# A helical minibinder against a Pseudoalteromonas thioester dehydrase

The starting design was a 63-residue minibinder that rested its second and third helices against a thioester dehydrase from Pseudoalteromonas. Every structure and binding outcome described here was predicted by computation, and none was measured.

Target sequence: MKKLIKTQPDLLTYEKIDHSYTLSLLVPHDLDYFKGHFTDGPILAGVVQLDWAVAAICKYYNVQQPVKNVEVLKFQVVITPGIKIELLLQQKAENKYTFSYHSAKGQHASGRIIFDSLINE

Starting binder sequence: GKERERKVVETLMEIIREYGEPGISEEDIKKFARPYLKIFKRLNSLNLTKHQYAKLFFPGIVQ

Along the binder's second helix, Tyr36, Ile39, Phe40 and Leu43 covered a largely nonpolar target surface that included Tyr33, Val47, Val48, Leu50 and Val54. Binder Arg42 formed a salt bridge with target Asp51. In the third helix, Leu56 made backbone hydrogen bonds with target Gly46 and Val47 and lay against target Phe75. This design was the first reference, the best so far against which each change was judged.

## I39L+L43Q

I39L+L43Q was evaluated for its effect on binding, and the prediction was unfavorable. Binder Ile39 had touched target Tyr33, Val47, Val48 and Asp51, while Leu43 had covered target Leu50 and Val54. The variant could not be placed reliably. A polar glutamine would suit that nonpolar patch poorly, although the pairing left the cause open.

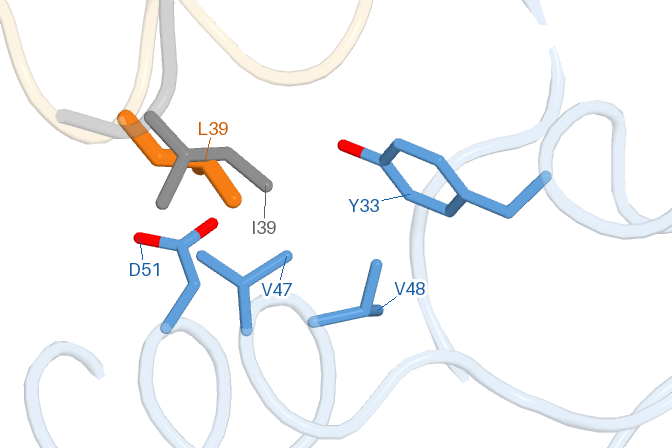
I39L, overlaid on the earlier pose, with the old side chain gray, the new one orange and target Tyr33, Val47, Val48 and Asp51 blue. Here and below, any dashes link polar atoms that lie close in one sampled model; the discussion ignores those that don't recur across predictions.

## L43N+P59Y

In the presence of L43N+P59Y, predicted binding appeared diminished, and no dependable pose emerged. Binder Leu43 again became an amide, while Pro59, which had rested on target Phe75, became larger and less constrained. Either change could have been responsible.

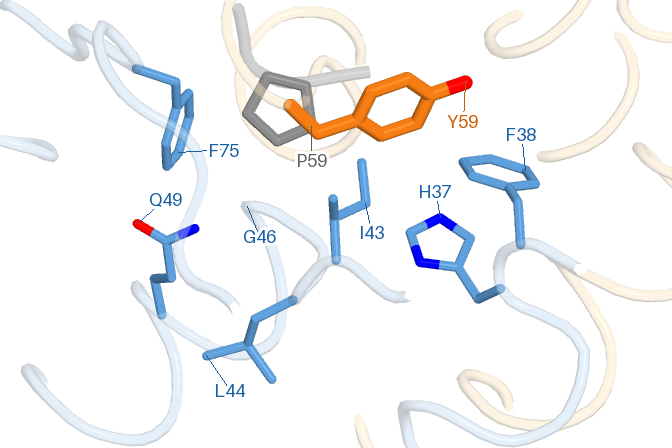
P59Y among target residues including Phe38, Ile43 and Phe75.

## F32D+Y36N

Modelled binding after F32D+Y36N was tentatively reduced. Binder Phe32 had leaned on target His37, and Tyr36 had hydrogen-bonded to that histidine while contacting target Tyr33, Ala45, Val47 and Val48. With both rings replaced by short polar groups, the pose became uncertain, plausibly because too little surface could be buried.

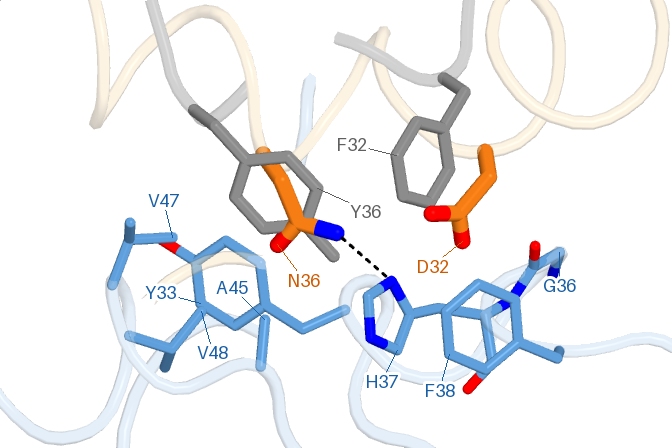
Y36N and F32D near target Tyr33, His37, Ala45 and Val47.

## I39W+Q63D

The binder was changed by I39W+Q63D, and the computed outcome was a decline. The model found no convincing placement. Binder Gln63 had made no lasting target contact, so suspicion fell on tryptophan, which may have been too bulky for the space beside target Tyr33 and Val47.

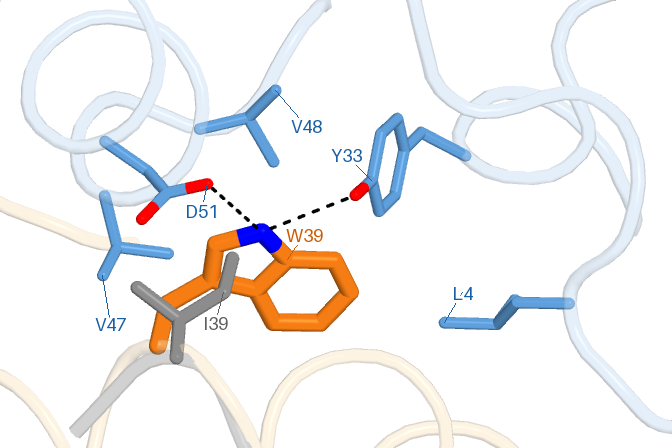
I39W with target Leu4, Tyr33, Val47, Val48 and Asp51.

## F57L

When F57L was evaluated, the predicted effect on binding was strongly favorable. Binder Leu57 kept the backbone hydrogen bond to target His37 but gave up the phenylalanine's contact with target Val47. Elsewhere, binder Glu21 gained contacts with target Gly36 and Phe38 and a hydrogen bond to the target's Thr39 backbone, while binder Tyr36 and Ile39 lost some packing. The smaller side chain may have let the binder settle more comfortably, though its own contacts did not explain so large a gain. This design became the reference.

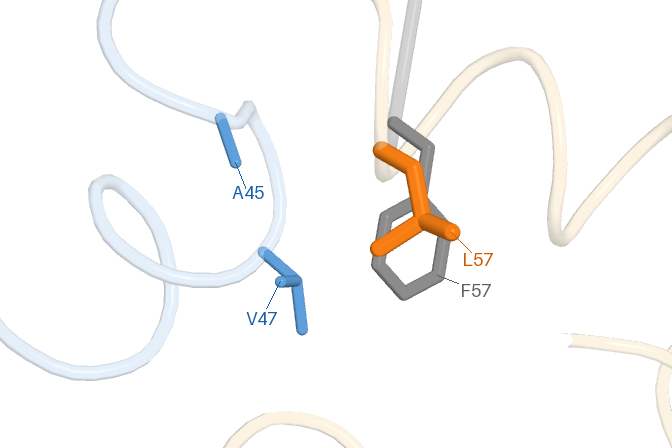
F57L beside target Ala45 and Val47.

## R42H+I61T

With R42H+I61T present, modelled binding appeared weaker. Binder Arg42 had paired with target Asp51, and Ile61 had lain against target Phe38 and Ile43. Neither replacement held a steady contact, the pose shifted, and binder Glu21 lost its recent gains. Losing either the salt bridge or the nonpolar packing could have accounted for the decline.

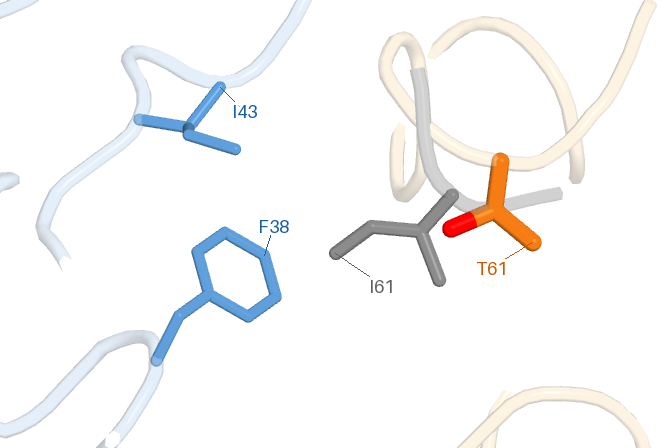
I61T beside target Phe38 and Ile43.

## P35E+I39L

Predicted binding after P35E+I39L was tentatively improved. Binder Glu35 touched target Leu4 as proline had, and Leu39 added target Val48 to the isoleucine's contacts. Binder Lys31 and Phe32 also reached target Met1. Removing a proline may have steadied the second helix, but neither change could be credited alone. Both were carried forward, and the accommodation of Leu39 suggested that L43Q had been the liability in the earlier pair.

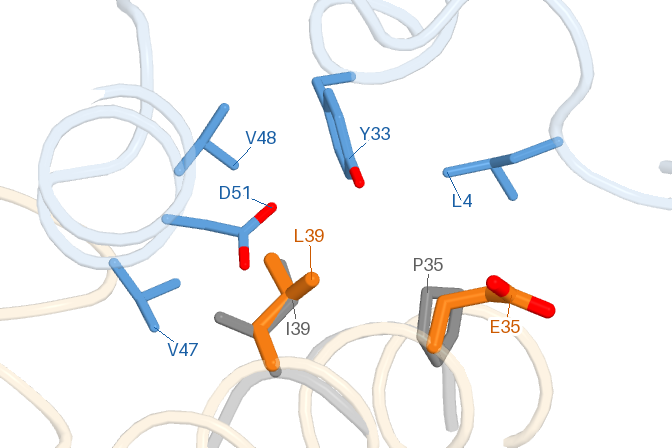
I39L and P35E with target Leu4, Tyr33, Val47, Val48 and Asp51.

## Y36N

The single change Y36N was made, and the computed outcome was a large decline. Binder Tyr36 had nestled against target Tyr33, Ala45 and Val47, whereas asparagine only grazed target Leu4 and Tyr33, and the binder moved. The tyrosine thus appeared to be an anchor, filling a space that a small amide could not.

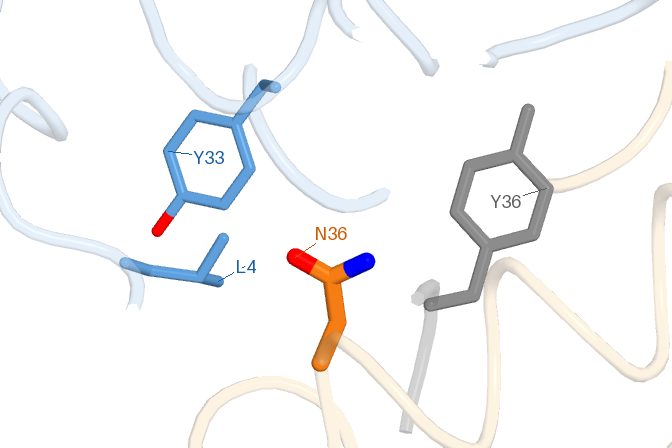
Y36N near target Leu4 and Tyr33, with the old binder overlaid on the new pose.

## N44W+L56G

N44W+L56G was assessed, and the prediction for binding was strongly unfavorable. Binder Gly56 retained the backbone hydrogen bonds to target Gly46 and Val47 but had no side chain to cover target Phe75. Binder Trp44 lost the asparagine's hydrogen bond to the target's Lys68 backbone and found no replacement, while binder Leu43 lost packing too. The cost could not be divided between the changes, but the retained backbone bonds did not prevent it.

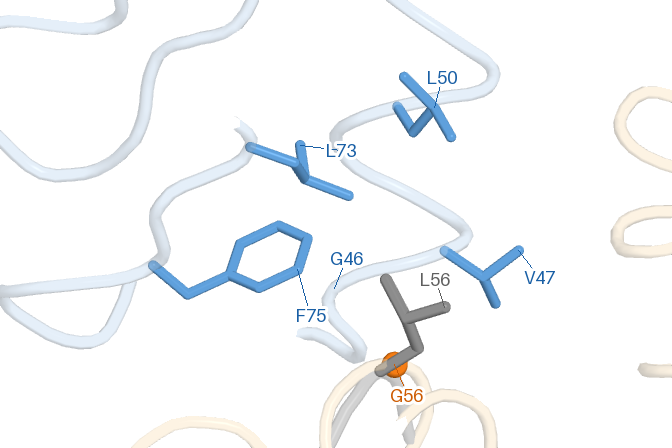
L56G with target Gly46, Val47, Leu50, Leu73 and Phe75.

## E35L

In the presence of E35L, computed binding appeared diminished. Binder Leu35 still touched target Leu4 and added target Tyr33, so the contacts did not explain the loss. The position may have been partly exposed, where glutamate would be better solvated.

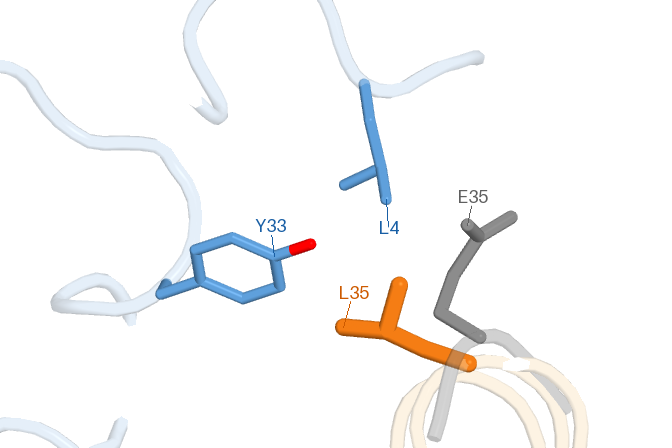
E35L beside target Leu4 and Tyr33.

## K7E+I15V

Predicted binding after K7E+I15V was tentatively unchanged. Both positions lay in the binder's first helix and had no persistent contact with the target before or after. The reference was retained.

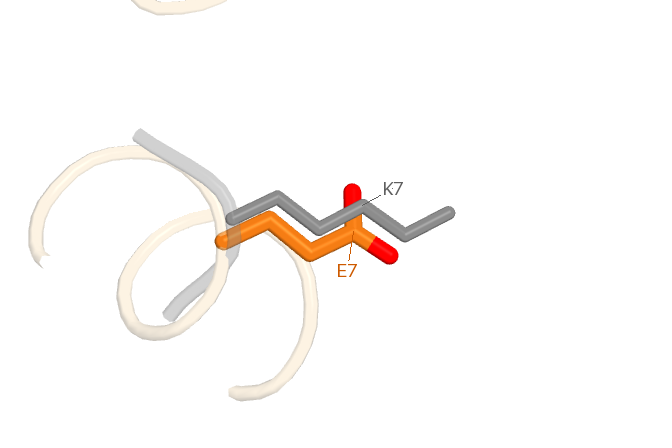
K7E, with no target residue near enough to be drawn.

## S45M

The binder received S45M, and the modelled outcome was an improvement. Its Ser45, in the loop after the second helix, had made no steady contact, whereas methionine reached target Leu50 and Val70. The long, flexible side chain probably extended the nonpolar interface, even though binder Leu43 lost touch with target Val70. Binder Glu21, Phe32 and Pro59 also gained contacts. This design became the reference.

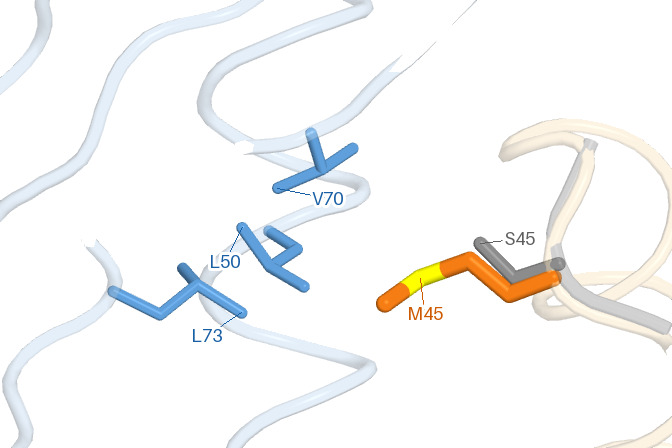
S45M with target Leu50, Val70 and Leu73.

## E21D

E21D was evaluated, and its predicted effect was neutral. Binder Glu21 had lain along the target loop from Gly36 to Thr39 and hydrogen-bonded to it. The shorter aspartate touched only target His37 and Thr39, without those bonds, suggesting that the network contributed little net benefit. Glu21 stayed in the reference.

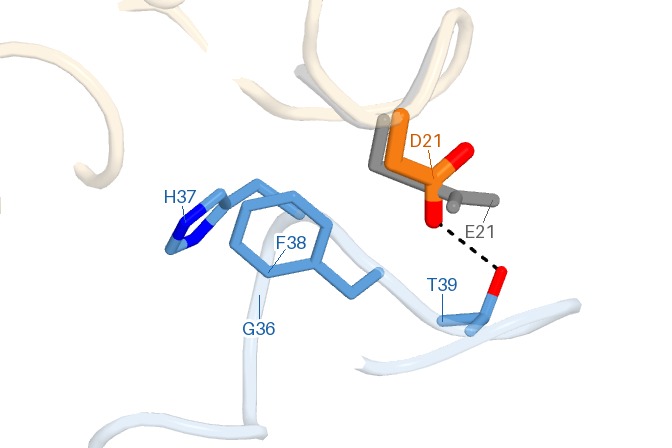
E21D beside target Gly36, His37, Phe38 and Thr39.

## K31D

With K31D present, computed binding appeared unaffected. Either side chain at binder position 31 touched target Met1, so charge seemed unimportant there. Binder Glu21 lost its hold on target Phe38 without evident cost. The change was not kept.

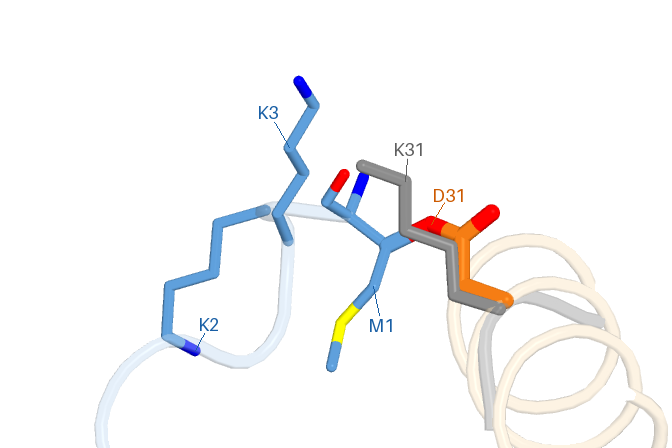
K31D near target Met1, Lys2 and Lys3.

## E35Y+L39Y

Modelled binding after E35Y+L39Y was tentatively judged much reduced. Binder Tyr35 gained a hydrogen bond to the target's Leu4 backbone. Binder Tyr39 gained one to target Tyr33 but lost the leucine's contacts with target Val47 and Val48. As with I39W, a large ring may have fitted poorly, though neither aromatic replacement at position 39 was tested alone.

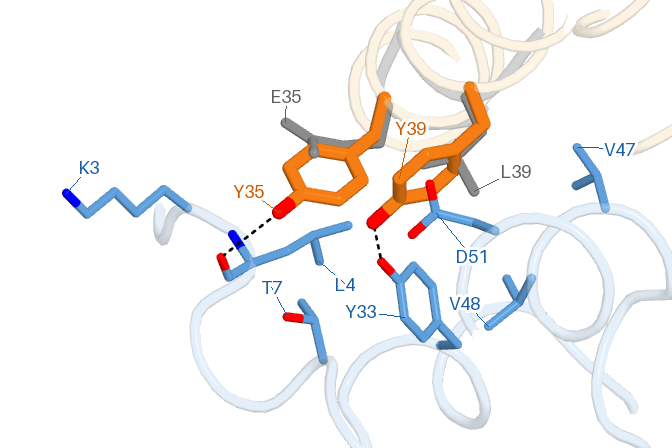
L39Y and E35Y among target residues including Leu4, Tyr33, Val47 and Val48.

## L57I+G60F

The changes L57I+G60F were made, and predicted binding stayed about the same. Binder Ile57, like leucine, only brushed the target around Ala45 to Val47. Binder Phe60 spread across target Phe75 to Val78, while binder Pro59 and Glu21 lost contacts, so gains and losses may have cancelled. Neither change was adopted.

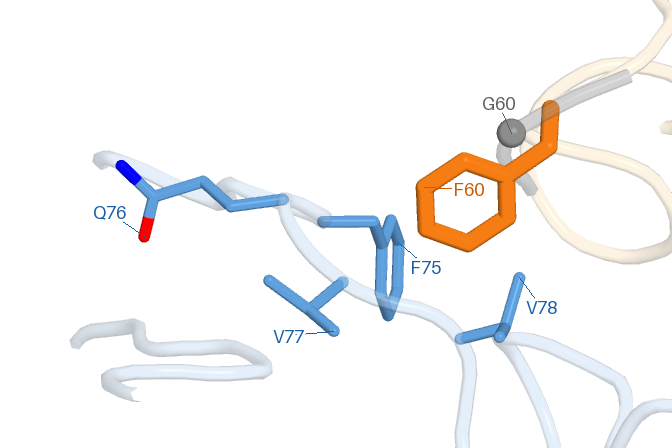
G60F with target Phe75, Gln76, Val77 and Val78.

## Y19W

Y19W was assessed, and the prediction for binding was neutral. Both rings at this position in the binder's first helix made only glancing contact with target Phe38, so the larger one apparently had little to add. The reference stood.

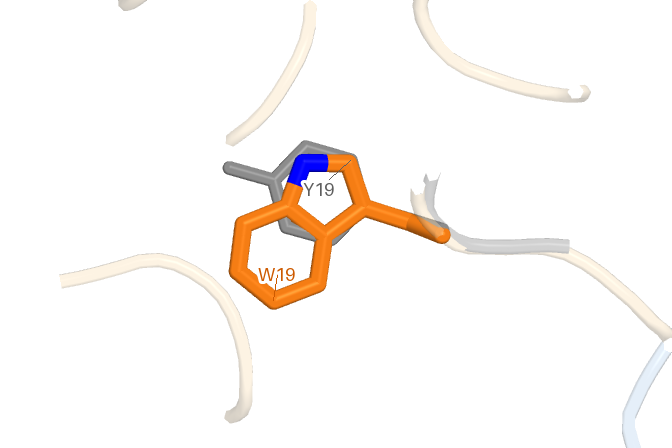
Y19W, with no target residue close enough to be shown.

## The resulting design

The best design overall carried P35E+I39L+S45M+F57L. It was predicted to bind far better than the start, with a confidently modelled interface.

Final binder sequence: GKERERKVVETLMEIIREYGEPGISEEDIKKFAREYLKLFKRLNMLNLTKHQYAKLLFPGIVQ

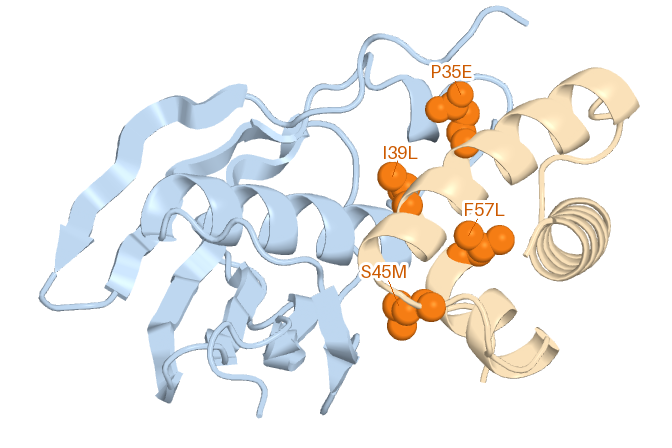
The whole final complex, with the target pale blue, the binder pale orange and side chains that differ from the start as orange spheres.

## What the target asked of a binder

The predictions favored a helix with a well-fitted nonpolar face. Binder Tyr36, against target Tyr33, Ala45 and Val47, was the clearest anchor. Paired changes also supported a medium aliphatic residue at binder position 39 and leucine at 43, with Arg42 opposite target Asp51. Methionine at binder position 45 extended this face to target Leu50 and Val70, while glutamate was preferred to leucine at binder position 35.

Farther along the binder, the predictions strongly preferred leucine to phenylalanine at 57, and tolerated isoleucine alongside G60F. Binder Leu56 combined backbone hydrogen bonds with cover for target Phe75, and it seemed worth preserving along with binder Asn44 and Ile61, although each was changed only in a pair.

Designs fared worse in the models when they put small or polar residues at nonpolar binder positions such as 36, 43 and 56, or large rings at 39. The changes tried in the first helix and at positions 21 and 31 mattered little. An added contact or hydrogen bond was no assurance of better predicted binding, particularly when packing against target Val47 and Val48 was given up.